# Substitutions in a nanobody against a GIY-YIG domain-containing protein

The target was a GIY-YIG domain-containing protein, possibly represented here by just one of its domains.

Target sequence: MKPGFIYIVTNKNNTALYIGVTSKLPTRILEHKKKKFKNSFTAKYNLDKLVYWESIQDIGDAIGREKQLKGGSRQKKLDLINSINPDWNDLYESILSVMDL

Starting binder, a 123-residue nanobody: QLQLVETGGGLVKPGGSLRLSCVVSGFTITDYVMAWVRQAPGKELEWVSSIYPDDGDTYYEDSVKGRFTISTDNAKNTLYLQMSSLKPEDTAVYYCARSSDPYFLNVKEADHWGQGTQVTVSS

Here is the predicted structure of the unmutated complex.
Amino acid sequence: MKPGFIYIVTNKNNTALYIGVTSKLPTRILEHKKKKFKNSFTAKYNLDKLVYWESIQDIGDAIGREKQLKGGSRQKKLDLINSINPDWNDLYESILSVMDL
Amino acid sequence: QLQLVETGGGLVKPGGSLRLSCVVSGFTITDYVMAWVRQAPGKELEWVSSIYPDDGDTYYEDSVKGRFTISTDNAKNTLYLQMSSLKPEDTAVYYCARSSDPYFLNVKEADHWGQGTQVTVSS
Repeated sequence: MKPGFIYIVTNKNNTALYIGVTSKLPTRILEHKKKKFKNSFTAKYNLDKLVYWESIQDIGDAIGREKQLKGGSRQKKLDLINSINPDWNDLYESILSVMDL
Repeated sequence: QLQLVETGGGLVKPGGSLRLSCVVSGFTITDYVMAWVRQAPGKELEWVSSIYPDDGDTYYEDSVKGRFTISTDNAKNTLYLQMSSLKPEDTAVYYCARSSDPYFLNVKEADHWGQGTQVTVSS
């Protein structure tokens, strides 16, 4: 059973949100920060600040969760972020610590 | 000129195995998320599996988990799909695809596909 993560990245001004899913969260966030995929939506709009993440035991369930969030309202996404990260800090350094990286 | 060329399809009995290959030219697969998608007769395209060739991270649609393995040989710029325990429901044309948004695991917006290779699973 391969674990999964859903995550939300935003720009410096917290105006645009992007929902992602991965099994390798630190790697994917670093790719967003480096703009590895230069023509992606997140690279074009500078969405590289990690403001929310949750772990899900199975990557298939994480993919389902990501679809549900993409289909939901913007306010639902804001509520999730504010529930764990009301100051909208970049959580990237914290996931490196938690994952012993 | 970008090319993705799928090979390795064929006729196989239920429970059998096949290995699909996709030789890529015109771009380096480690710069992208690569995927296999399939289309059964009269059906919509279905995402099968995705890989980040740079770090080997892989993802599978539920119906193929434990039966299919996606992999790459980065030195040969080649993507593979090892299929085992094949079922009649796996009958489809299989396409190698490059994701247009590398963070979408369910690749509906691929920007390039190959011509496809037919896989037929029947008695």

Numbering ran sequentially along each chain, with no antibody scheme. The site on the target combined basic residues (K2, K24, R28, K36), the aromatic rings of Y18 and F37, and the hydrophobic side chains of V21, I59 and I63.

All structures, and all verdicts on binding, came from computation rather than measurement. Each round made one substitution in the template, meaning the best design so far.

## Round 1: D to E at position 54

D to E at position 54 in the binder, when compared with the template, produced looser predicted binding. In CDR2, D54 had formed a salt bridge with target K36 while lying near the like charge of target E31. The variant could not be placed confidently on the target. Since glutamate kept the charge, its extra length was the likely problem.

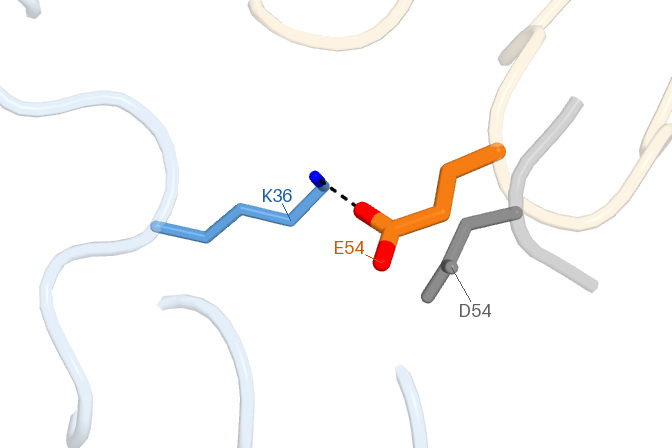
D to E at position 54, with the old side chain in gray, the new one in orange and target K36 in blue. Throughout, dashed lines are the polar contacts of just the one model drawn; the text goes by what most predictions agree on, which may be fewer bonds.

## Round 2: D to W at position 54

Predicted binding strength for the variant with D to W at position 54 seemed far lower than for the template. No reliable binding geometry emerged. Tryptophan could not replace the salt bridge to target K36, and its bulk probably fitted poorly. D54 stayed.

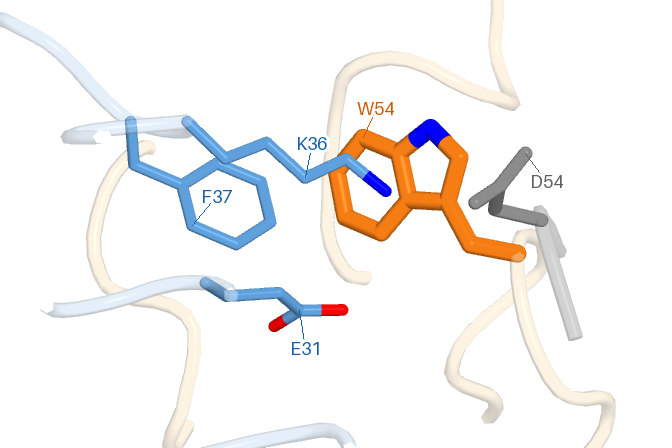
D to W at position 54, overlaid on the template's pose, with target E31, K36 and F37.

## Round 3: D to V at position 31

Against the target, D to V at position 31 made for a much worse predicted binder. D31, in CDR1, had only grazed target F37, yet the variant had no dependable pose. So slight a contact did not explain the loss.

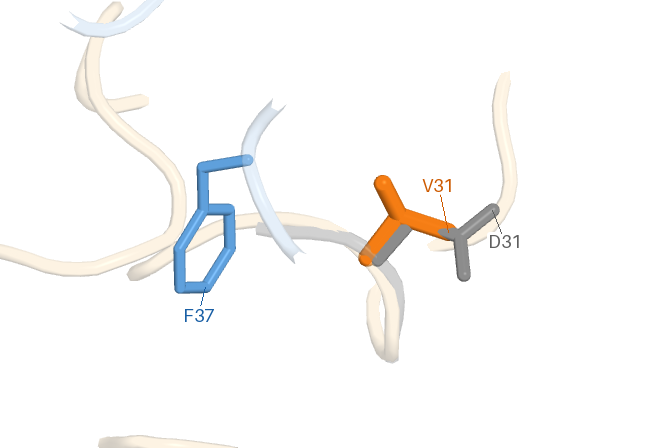
D to V at position 31, overlaid on the template's pose, beside target F37.

## Round 4: T to Y at position 58

With T to Y at position 58, computed affinity remained about that of the template. This CDR2 residue hydrogen-bonded to target K2 through its backbone, as did the tyrosine replacing it. Next door, binder Y59 traded packing against target T22 for packing against K2. The template kept T58.

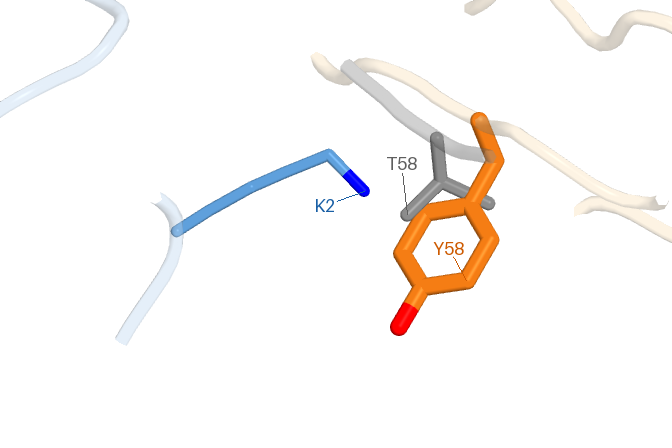
T to Y at position 58, with target K2.

## Round 5: P to A at position 102

Compared with the template, P to A at position 102 produced tighter predicted binding. Both residues rested against target F37. Elsewhere in CDR3, Y103 gained a hydrogen bond to target K70, while D101 lost one to target Y18. Proline restricts the backbone, so removing it may have let the loop settle more favorably. A102 was carried forward.

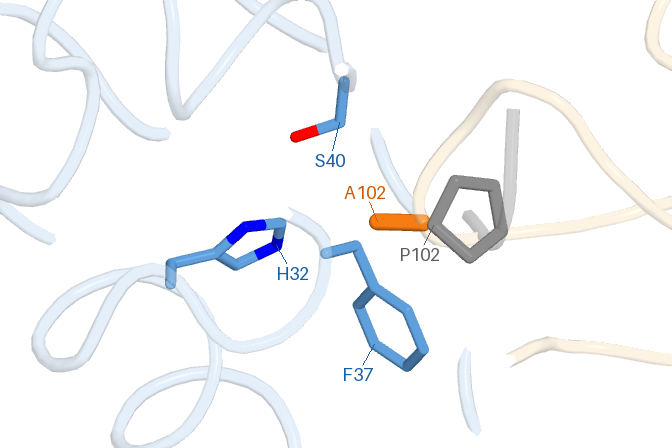
P to A at position 102, with target H32, F37 and S40.

## Round 6: L to Y at position 105

Modelled binding strength after L to Y at position 105 seemed lower than for the template. In CDR3, L105 had lain against target I63. Tyrosine touched target V21, I63 and E66 and hydrogen-bonded to E66, so the added contacts brought no net benefit. One possible reason was that drawing a hydroxyl out of water beside a hydrophobic patch cost more than the new bond repaid. The substitution was dropped.

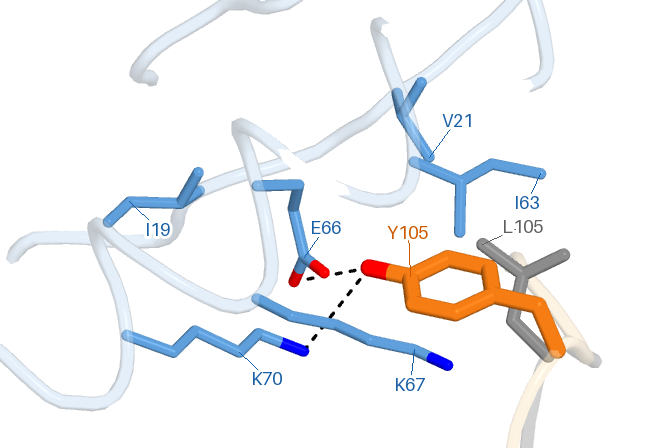
L to Y at position 105, with target residues including V21, I63 and E66.

## Round 7: A to L at position 102

A to L at position 102 made for a far worse binder in the predictions. Alanine had sat against target F37, whereas the leucine variant found no convincing placement. A larger, branched side chain probably needed more room than this position offered, and A102 remained.

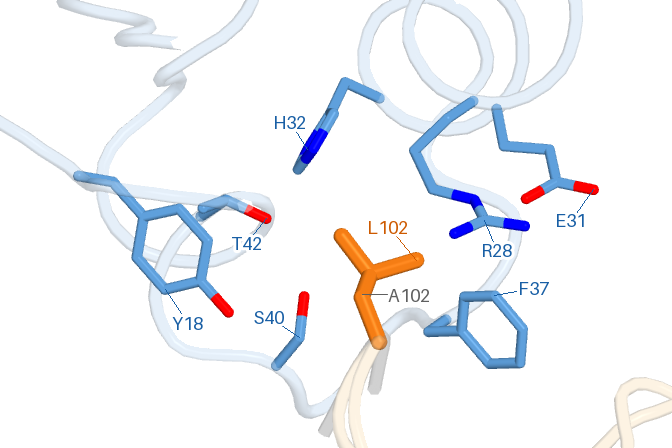
A to L at position 102, with target residues including Y18, H32, F37 and S40.

## Round 8: Y to W at position 52

After Y to W at position 52, predicted affinity was greatly diminished versus the template. Y52, in CDR2, had packed against target R28 and F37, both suitable partners for an aromatic ring. With tryptophan the pose became uncertain, suggesting that its larger ring system could not reproduce the fit of tyrosine.

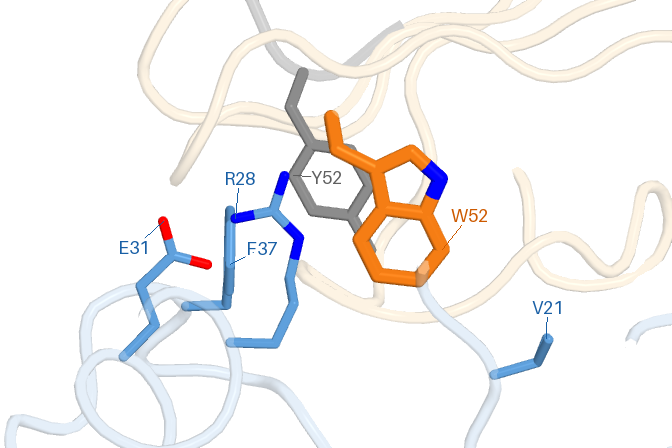
Y to W at position 52, overlaid on the template's pose, with target V21, R28, E31 and F37.

## Round 9: Y to A at position 103

Y to A at position 103 in the binder produced tighter computed binding than the template showed. In CDR3, Y103 had packed against target Y18 and hydrogen-bonded to target K70, while alanine merely brushed Y18. The contacts alone did not explain the gain, although a bond to a flexible lysine is often worth little and the ring may have hindered the loop. This variant, carrying A102 and A103, became the template.

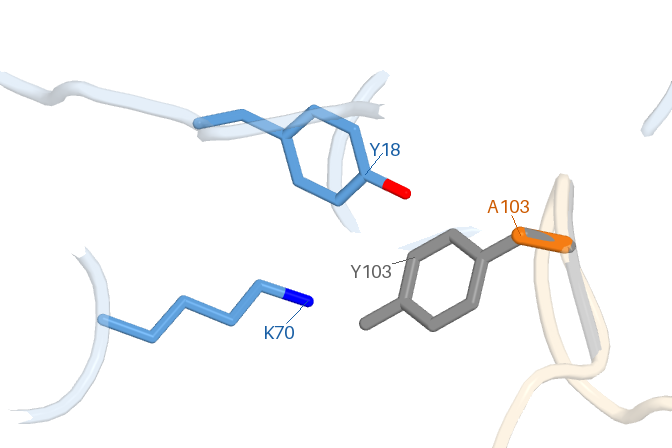
Y to A at position 103, with target Y18 and K70.

## Round 10: D to F at position 31

Expected binding strength with D to F at position 31 seemed far below that of the template. D31 had made only glancing contact with target K36 and F37, and the variant could not be positioned reliably. Two hydrophobic replacements had now fared badly. Perhaps aspartate supplied longer-range attraction to the basic site or supported the shape of CDR1.

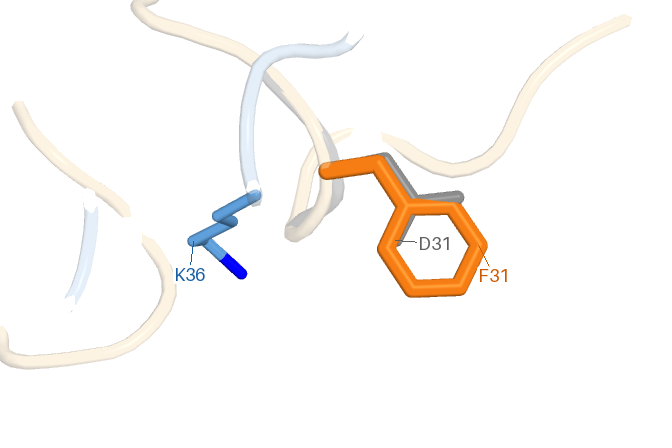
D to F at position 31, overlaid on the template's pose, near target K36.

## Round 11: D to E at position 55

Against the target, D to E at position 55 was predicted to make a much worse binder. In CDR2, D55 had formed a salt bridge with target R28 and a backbone hydrogen bond to target K24, close to the target's acidic E31. No trustworthy pose was found with glutamate. Its extra methylene may have moved the charge out of register with R28 or toward E31.

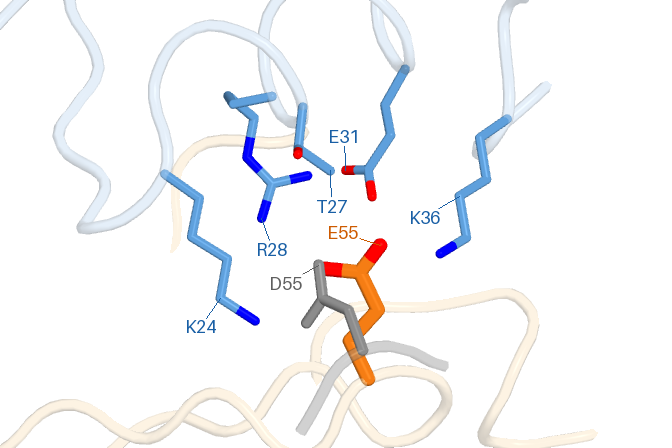
D to E at position 55, with target residues including K24, R28 and E31.

## Round 12: T to A at position 58

With T to A at position 58, the template's predicted affinity was essentially retained. The backbone hydrogen bond to target K2 persisted, and binder D55 gained packing against target K24. Both a large and a small replacement had proved neutral, as would be expected of a backbone contact. T58 was again kept.

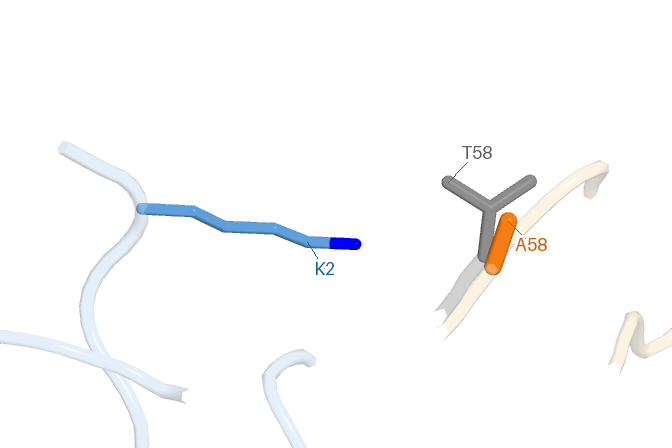
T to A at position 58, with target K2.

## Round 13: Y to F at position 52

Y to F at position 52, when compared with the template, produced far looser modelled binding. Phenylalanine preserved the ring that had met target R28 and F37, yet the variant lacked a well-defined pose. The hydroxyl therefore seemed important, though no hydrogen bond from it to the target had been seen to explain why.

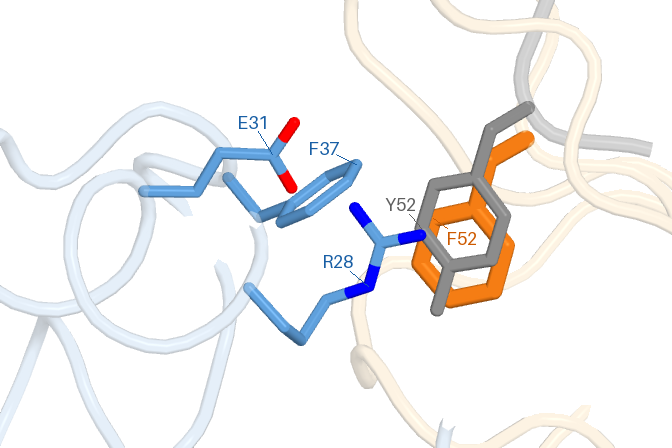
Y to F at position 52, with target R28, E31 and F37.

## Round 14: Y to V at position 59

Predicted binding strength for Y to V at position 59 seemed much lower than for the template. In CDR2, Y59 had packed against target T22 and I59 and hydrogen-bonded to T22 and the backbone of target S23. Valine offered neither the reach nor the hydroxyl, plausibly the reason that no secure placement emerged.

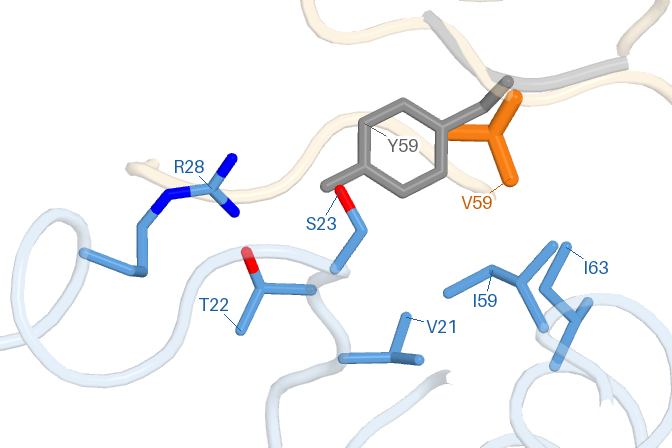
Y to V at position 59, with target residues including T22, S23 and I59.

## Round 15: L to F at position 105

Against the target, L to F at position 105 made for a better predicted binder. Leucine in this template contacted target V21 and I63, as did phenylalanine, and binder Y59 gained a further hydrogen bond to target S23. The ring probably covered the hydrophobic patch more fully without the polar hydroxyl of tyrosine, although tyrosine had been tried in an earlier template. F105 was carried forward.

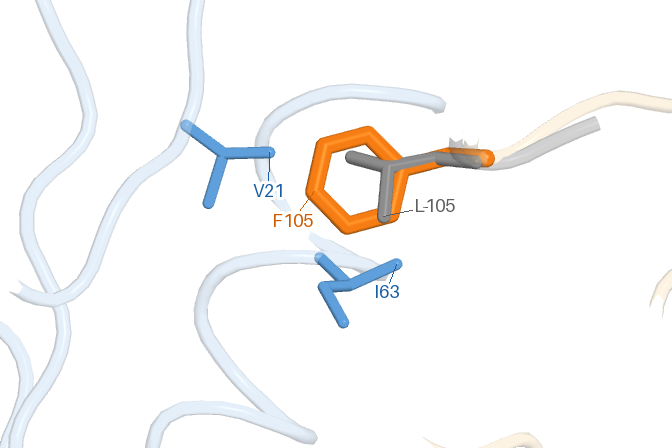
L to F at position 105, with target V21 and I63.

## Round 16: Y to L at position 59

After Y to L at position 59, computed affinity was sharply diminished versus the template. The variant's position on the target was unresolved. Leucine reached farther than valine but still could not supply the hydrogen bonds to target T22 and S23, suggesting that hydrophobic packing alone was insufficient. Y59 stayed.

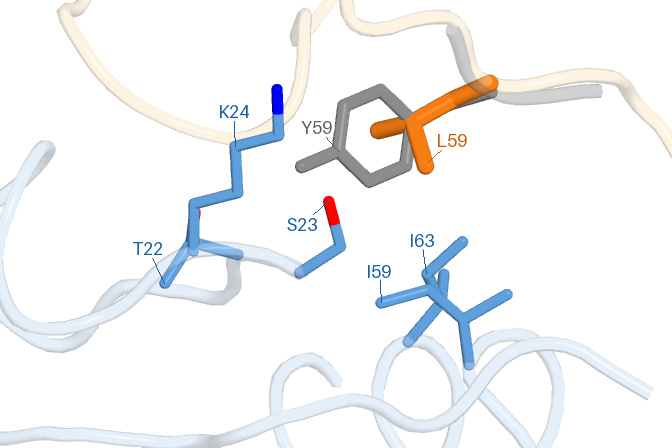
Y to L at position 59, with target residues including T22, S23 and I59.

## The final design and what the predictions favored

The best design combined P to A at position 102, Y to A at position 103 and L to F at position 105. It was predicted to bind far better than the starting nanobody, with moderate confidence in its modelled interface.

Final sequence: QLQLVETGGGLVKPGGSLRLSCVVSGFTITDYVMAWVRQAPGKELEWVSSIYPDDGDTYYEDSVKGRFTISTDNAKNTLYLQMSSLKPEDTAVYYCARSSDAAFFNVKEADHWGQGTQVTVSS

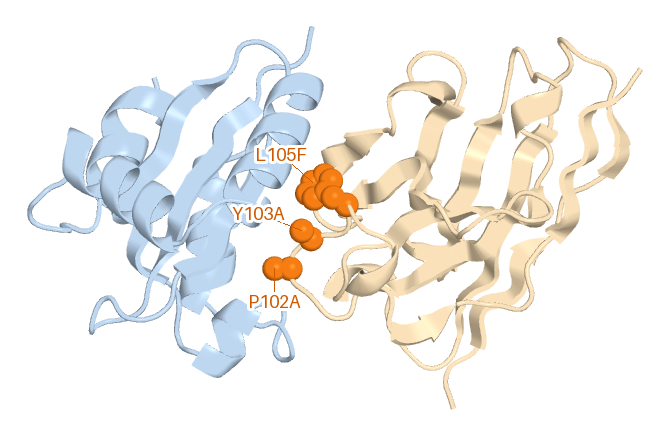
The whole final complex, with the target in pale blue, the binder in pale orange and the side chains that differed from the start as orange spheres.

Much of the modelled interface rested on CDR2. The predictions favored short acidic side chains at binder positions 54 and 55, facing target K36 and R28, and tyrosines at 52, against target R28 and F37, and at 59, against target T22, S23 and I59. Binder D57 formed salt bridges with target K2 and R28 but was never varied, while position 58 tolerated both replacements.

In CDR3, the predictions favored small side chains at 102 and 103 and a nonpolar ring at 105, over target V21 and I63. They argued against lengthening D54 or D55, replacing Y52 or Y59, making position 31 hydrophobic, adding bulk at 102, or putting a hydroxyl on the ring at 105.